# Editing a nanobody against cytochrome c oxidase assembly factor 6

The target, cytochrome c oxidase assembly factor 6 from Saccharomycetales: MGLFSSEKAEQPDMVKRSSRKVCWEARDKFFACLDKHNIEDAVKNSKEATKNCGAEEKEFEKDCVKSWVEYFKQKRANDIEKERQLKILEERGAIKLDSTTSFK

The starting nanobody, numbered sequentially along its chain: QVQLVESGGGLVRPGGSLRLSCAASGSDISGYFLGWYRQAPGKQRELVARIFTTGRTTYADSVKGRFTISRDNAKNAVYLQMNSLKPEDTAVYYCNAIDANNFYADYWGQGTQVTVSS

Structure prediction before any mutation:
């Protein structure tokens, strides 16, 4: 679901707390579109992201400050990379997920 | 340290449904990959479903379309909705948590028995 982001804002404004919720909702819609199109890194693949999810991206950019848009895209890419790293380690047998064989 | 306690197992007829719950304590699970494994007698423990910190999921082929994993970070819990149960789903089901920043830090519950029989 949505993430609670840092309280540090890069733009001064007097926007109500409800505008953070609008930003997060737009972020989540954009990310759901990226998932539908199997786009994992929207920073590196920005043309593909805009081509397939441009409408959602425009709403995200409209509803969130630019620094938050950039941060959320990078964070998603990093988190998905962790998912891939776990899968690779499991496929190689480098990690055994068994309560009797936990690593020390 | 994370402690995991499963509940919701039981005896059910084929075609029935069960909802497994896993309550976590000791740490906030928002930073963990969460999963359900199962082990039938004489078989190896197998991954049934996993939900990542992003909310993205994976499922074993044998349960796709029938089982749904979900997480509720505010309640520190993970769930497995099991529909259209078959006798071959009979197993002990284990909840699992993996620290997304240290894959060697993983935790397991004690398990809950699911029996699908007429």

All structures and binding changes here were computed, not measured.

1. T54V in CDR2 and F103M in CDR3 left predicted binding about level with the starting design, which remained the current lead. The pose shifted, and Val54, lacking a hydroxyl, gave up the hydrogen bond to the target's Glu83 but met Lys75 and Arg76 and bonded to Asp79 through its backbone. Met103 kept the ring's target contacts except Ile95. Gains and losses apparently cancelled.

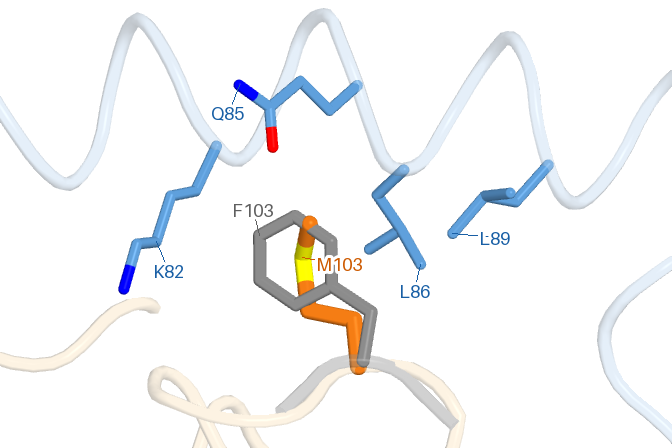
F103M by target Lys82, Gln85, Leu86 and Leu89, with the old binder laid onto the new pose (old side chain gray, new orange, target blue). The close-ups each come from a single predicted structure, whose polar contacts are dashed; some don't hold up in repeat predictions, and the text doesn't count them.

2. The predicted effect of A100F and Y104I, both in CDR3, was strongly detrimental. Ala100 had grazed the target's Lys82, and Tyr104 had rested on the target's Phe103. The variant could not be placed reliably, so contacts offered no explanation.

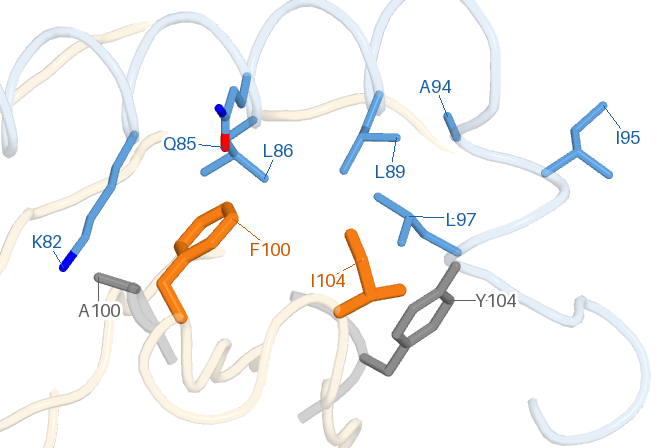
A100F and Y104I near target Lys82, Gln85, Leu86 and Leu89.

3. Computed against the current lead, T53S in CDR2 with F103G was positive for binding, and both edits were kept. Ser53 brushed the target's Asp79, as threonine had. Gly103 surrendered the ring's contacts, but in the shifted pose the binder's Ala100 settled against target Lys82, while Tyr104 bonded to that residue's backbone and met Gln85. Removing the ring may have made room for the tyrosine.

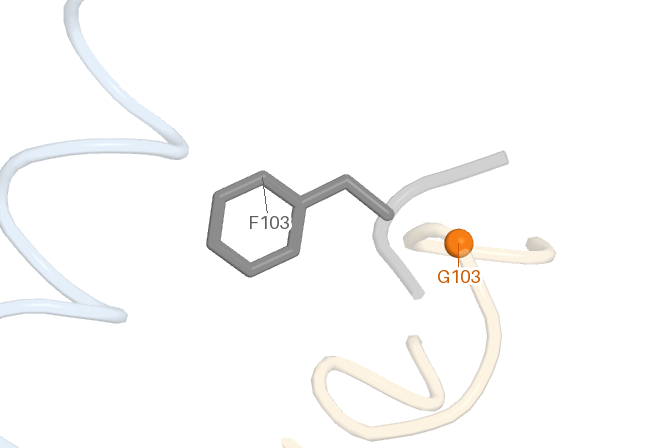
F103G, with the old binder laid onto the new pose.

4. F33Y in CDR1 and D106A in CDR3 were a predicted regression. Tyr33 kept the target's Lys82 and Leu86 but lost Glu83, and Ala106 only skimmed the loop where aspartate had met target Leu97. As the pose moved, the binder's Ala100 left Lys82, and a new bond from framework Tyr37 to target Glu90 apparently did not compensate.

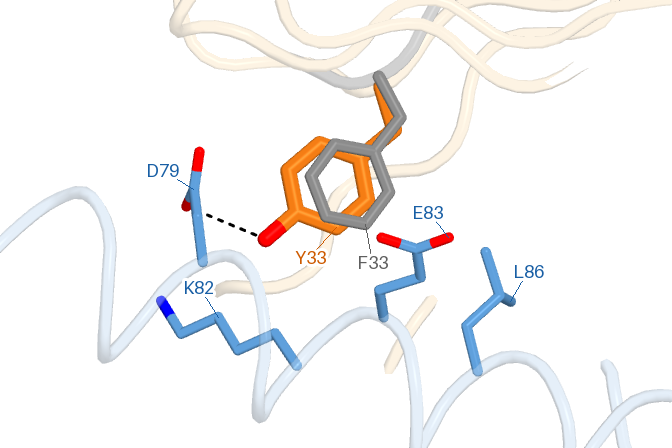
F33Y among target Asp79, Lys82, Glu83 and Leu86.

5. The expected effect on affinity of F52I in CDR2, with A105K and D106A in CDR3, was beneficial, and all were carried forward. Ile52 added the target's Ile80 to the old Glu83 contact, a natural aliphatic pairing. Ala106 made a backbone-to-backbone hydrogen bond with target Thr100, which Lys105 just reached. In the new pose the binder's Tyr37 bonded to Glu90, while Thr54 lost Asp79 and Glu83. D106A had now appeared in both a loss and a gain, so its own worth was unclear.

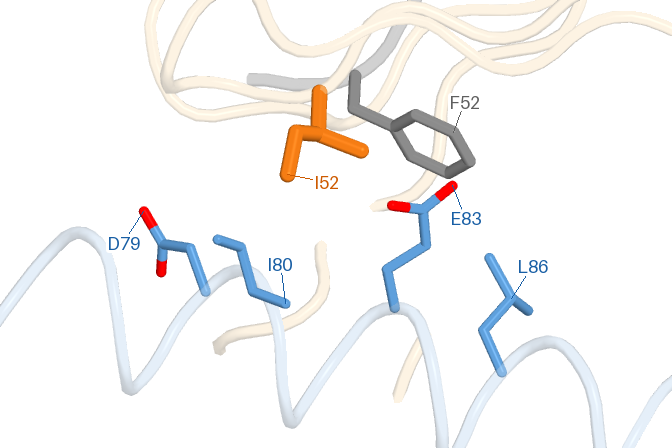
F52I beside target Asp79, Ile80, Glu83 and Leu86.

6. S53H with K105R came out negative for computed binding. His53 kept serine's hydrogen bond to the target's Asp79 and added one to Lys75, while Arg105 lay more firmly on target Thr100. These richer contacts did not explain the decline.

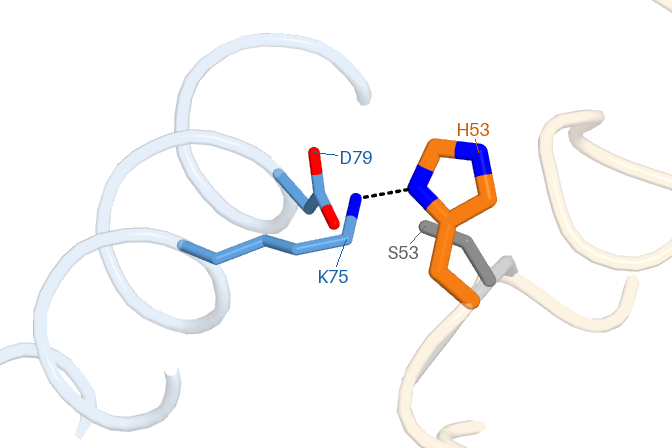
S53H beside target Lys75 and Asp79.

7. F33M with R50Y in CDR2 was a large predicted step back, with no dependable binding geometry. Phe33 had covered the target's Asp79, Lys82 and Glu83, and Arg50 had formed salt bridges with Glu83 and Glu90. Tyrosine cannot supply that charge, a plausible cost, though the ring at 33 was lost too.

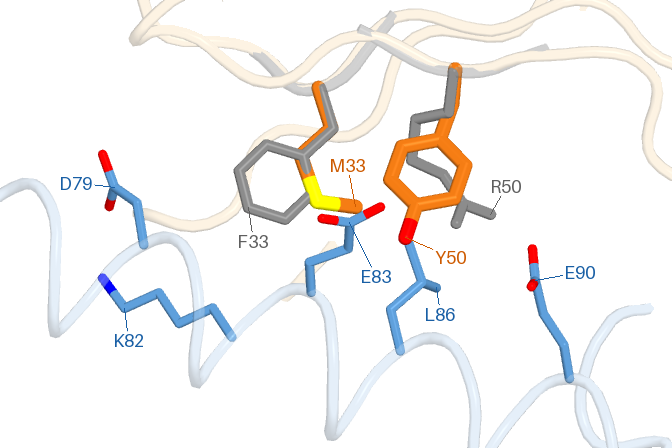
R50Y and F33M, laid onto the earlier design's pose, near target Asp79, Lys82, Glu83 and Glu90.

8. The modelled effect of F33I, I52Y and G103P was severely detrimental. Ile33 held only the target's Leu86, Tyr52 kept Glu83 but lost Ile80, and Pro103 picked up Leu89. The pose shifted, breaking the binder's Tyr37 bond to Glu90 and Arg50 bridge to Glu83. Arg56 bridged to Glu83 instead, apparently a poor exchange.

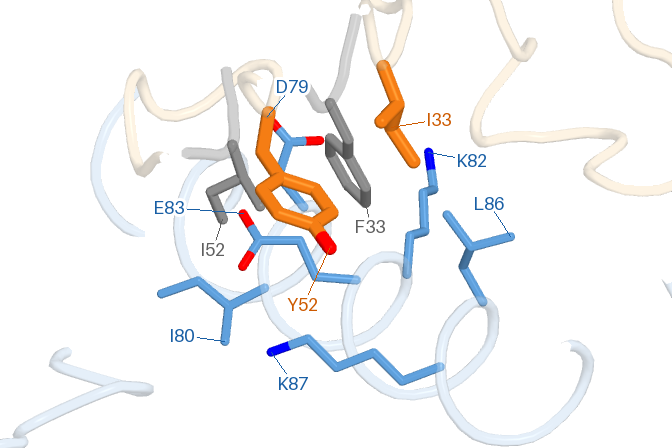
F33I and I52Y near target Asp79, Ile80, Glu83 and Leu86.

9. F33Y, with S53N and R56H in CDR2, computed far below the current lead and gave no trustworthy pose. Arg56 had paired with the target's Asp35 and Glu40. A shorter, mostly neutral histidine would struggle to replace it, although the other edits may have contributed.

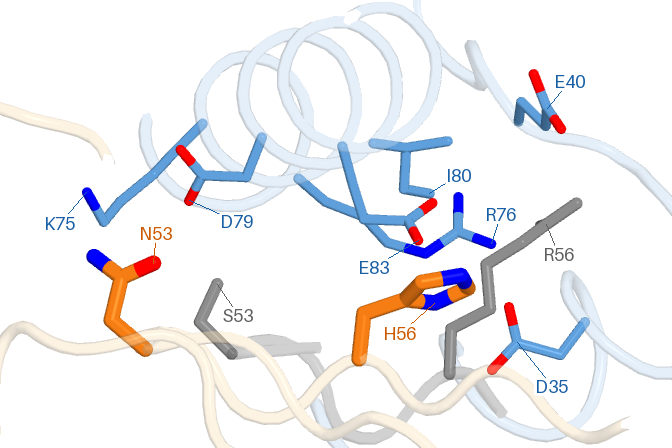
R56H and S53N near target Asp35, Glu40, Asp79 and Ile80.

10. G103P and K105A were a predicted regression. Pro103, like glycine, made no lasting contact, and Ala105 traded a light touch on the target's Thr100 for one on its Phe103. The binder's Ala100 left target Lys82, and Tyr104 lost both its bond to that backbone and its contact with Leu86. Proline may have restricted the loop shape that placed them.

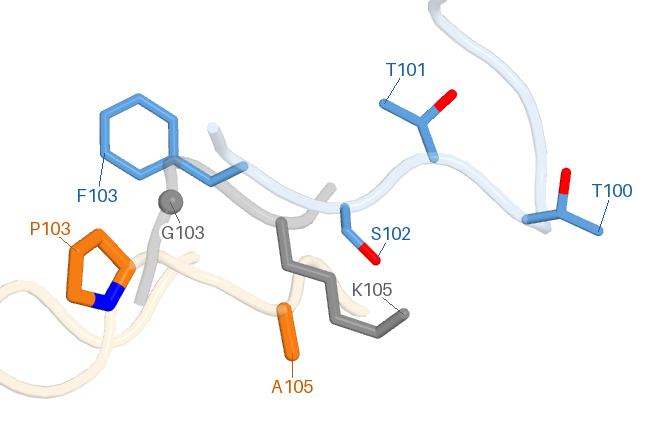
G103P and K105A near target Thr100, Thr101, Ser102 and Phe103.

11. For expected affinity, F33Y with G103R was highly detrimental. The edits added a hydroxyl to the ring lying on the target helix and a long cation where glycine had made no steady contact. With no reliable complex, neither could be singled out.

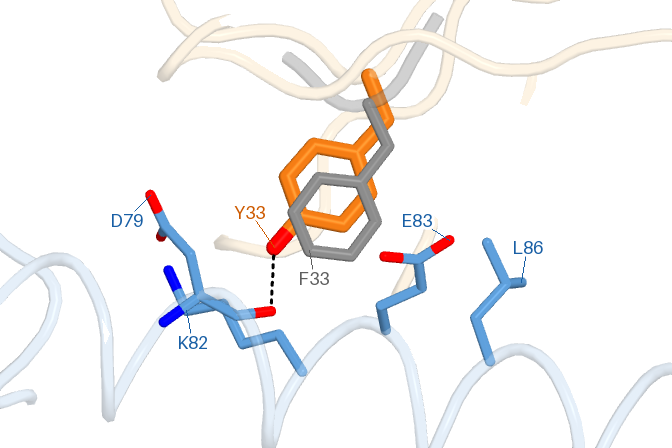
F33Y near target Asp79, Lys82, Glu83 and Leu86.

12. R50Y, I52P and K105T were strongly negative for computed binding, and the pose was undetermined. The binder again lost the charge facing the target's Glu83 and Glu90, and proline replaced the side chain against Ile80, possibly straining CDR2 as well.

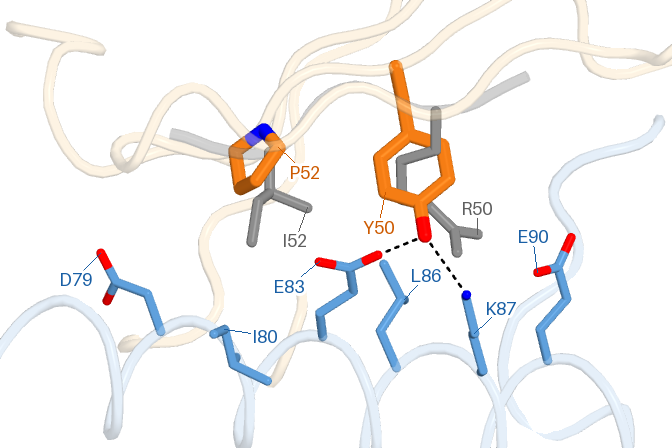
R50Y and I52P near target Ile80, Glu83, Leu86 and Glu90.

13. T54A, with N101D and Y107D in CDR3, was a predicted improvement and became the current lead. Ala54 kept the target's Arg76 and added Phe31. Asp101 turned a hydrogen bond to target Lys82 into salt bridges with Lys75 and Lys82, probably a gain despite the like charge of Asp79 nearby. Asp107 gave up tyrosine's contact with target Thr100, while framework Arg45 engaged Leu97 and Asp98. No edit's share was isolated.

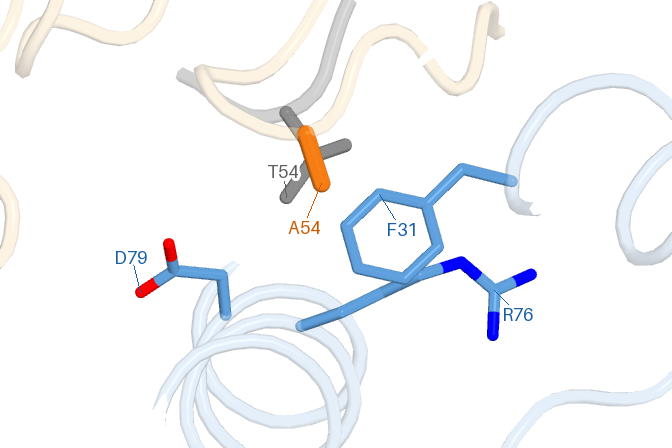
T54A beside target Phe31, Arg76 and Asp79.

14. The predicted effect of I52T and S53H, with I98N in CDR3, was very damaging, and no pose could be trusted. Ile52 had lain against the target's Asp79, Ile80 and Glu83, and Ile98 against Leu86. Making both polar presumably weakened the hydrophobic contact.

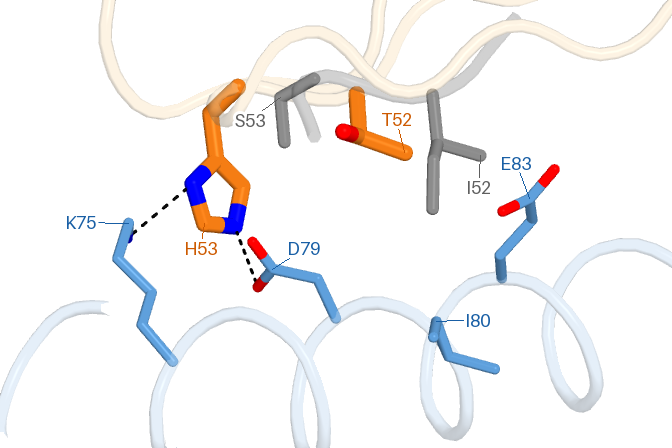
I52T and S53H near target Lys75, Asp79, Ile80 and Glu83.

15. S53N with A100I computed as negative for binding. Asn53 still bonded to the target's Asp79, and Ile100 still met Lys82. However, the binder's Asp101 lost its bridge to Lys75, and Arg45 its bond to the Leu97 backbone. The larger side chains may have nudged the interface.

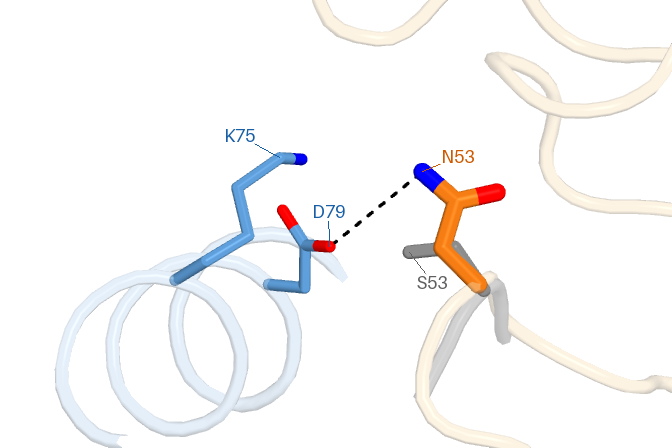
S53N beside target Lys75 and Asp79.

16. I52G, Y104F and K105R were a steep predicted regression. Gly52 lost the target's Ile80 and Glu83. Phe104, without a hydroxyl, lost the bond to the Lys82 backbone and exchanged Ile95 for Gln85, while Arg105, like lysine, found no steady partner. The pose shifted and the binder's Arg45 left Leu97 and Asp98, so several anchors went together.

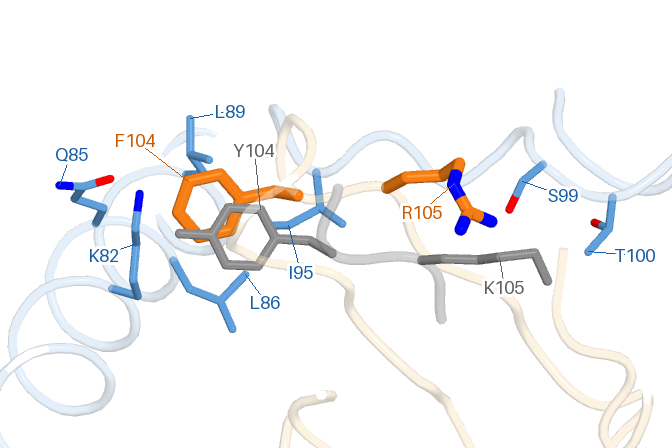
Y104F and K105R near target Lys82, Leu86, Ile95 and Thr100.

17. For modelled affinity, S53G, D101E and K105S were sharply detrimental. Gly53 lost the hydrogen bond to the target's Asp79, and the longer Glu101 bridged to Lys82 but no longer Lys75. Ser105 gained a bond to the target's Thr101 backbone, apparently too little in return.

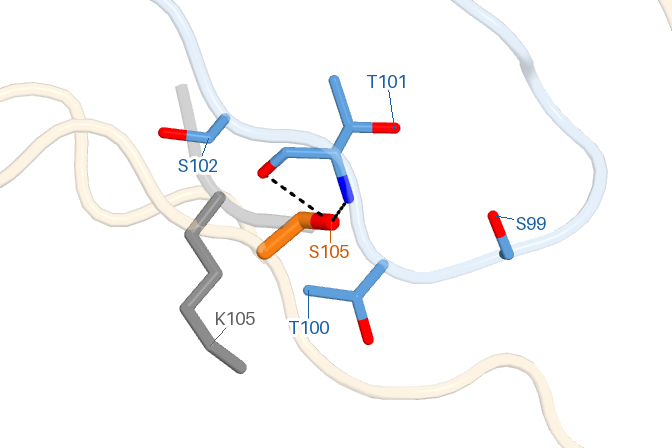
K105S beside target Ser99, Thr100, Thr101 and Ser102.

18. F33Y, T58I in CDR2, and G103L were strongly negative for computed binding. Tyr33 bonded to the target's Asp79 but left Glu83, and Ile58 could not keep threonine's hydrogen bond to Glu83. Leu103 lay along the helix from Lys82 to Leu89, but the pose moved and the binder's Arg50 also lost Glu83. Disrupting that network probably mattered, even with Arg56 stepping in.

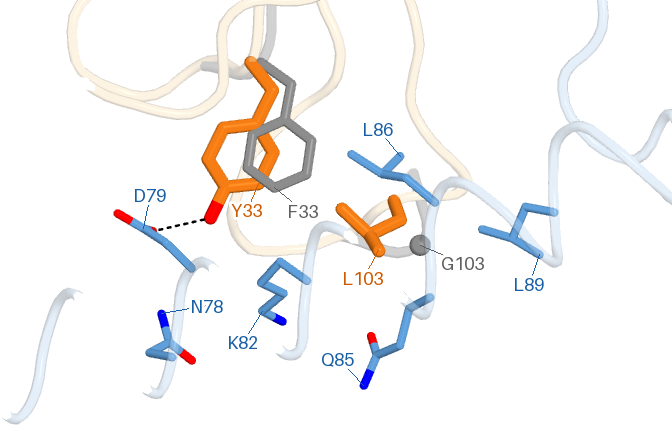
F33Y and G103L near target Asp79, Lys82, Leu86 and Leu89, with the old binder laid onto the new pose.

19. T58K, G103W and A106S fell far behind the current lead in predicted binding. Despite its complementary charge, Lys58 only grazed the target's Glu83, where threonine had hydrogen-bonded. Trp103 covered Gln85, Leu86 and Leu89, and Ser106 bonded to target Thr101, but the binder's Ala54 left Phe31 and Arg56 lay less closely on Asp35. Added bulk may have disturbed the wider fit.

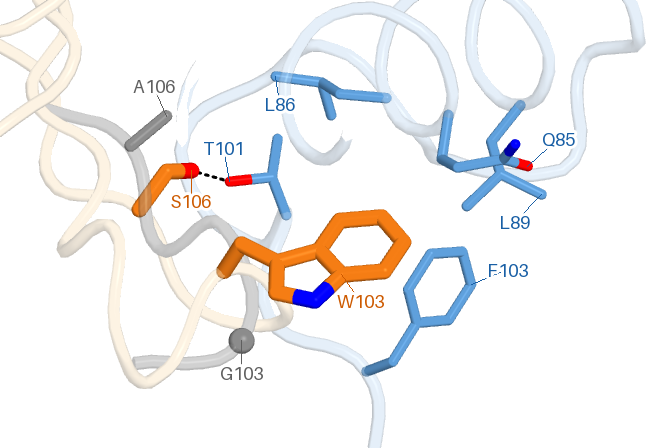
G103W and A106S near target Gln85, Leu86, Leu89 and Thr101.

The best design came from trial 13 and carried F52I, T53S, T54A, N101D, F103G, A105K, D106A and Y107D. It was predicted to bind far better than the start, with a confidently modelled interface.

Its sequence: QVQLVESGGGLVRPGGSLRLSCAASGSDISGYFLGWYRQAPGKQRELVARIISAGRTTYADSVKGRFTISRDNAKNAVYLQMNSLKPEDTAVYYCNAIDADNGYKADWGQGTQVTVSS

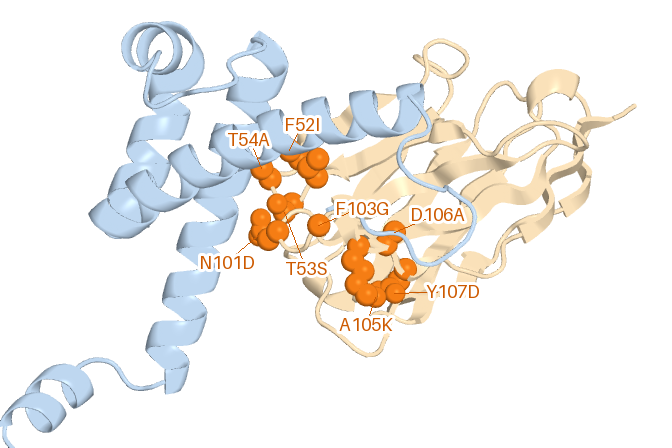
The final complex, target pale blue and binder pale orange, with side chains that differ from the start as orange spheres.

The predictions favored a binder matched to the charges along the target's Lys75 to Glu90 helix, though grouped edits make each preference an inference. The target's acids were served by arginine at binder position 50 (Glu83, Glu90) and 56 (Asp35, Glu40), and by hydroxyls on Ser53 (Asp79), Thr58 (Glu83) and Tyr37 (Glu90). Its Lys75 and Lys82 suited the short acid Asp101.

Close nonpolar contact came from the binder's Phe33 across the helix, Ile52 against target Ile80, and Ile98 against Leu86, with alanines at 54 and 100. Glycine at binder position 103 appeared to let Tyr104 cover Leu86, Leu89 and Ile95 while bonding to the Lys82 backbone. Framework Arg45 and Trp108 held the target loop around Leu97.

The predictions argued against replacing Phe33, even with tyrosine, removing the charge at 50 or 56, enlarging Ser53, stripping the hydroxyl from 58 or 104, and refilling position 103. Extra contacts at an edited residue often accompanied weaker predicted binding, particularly when established ones were lost elsewhere.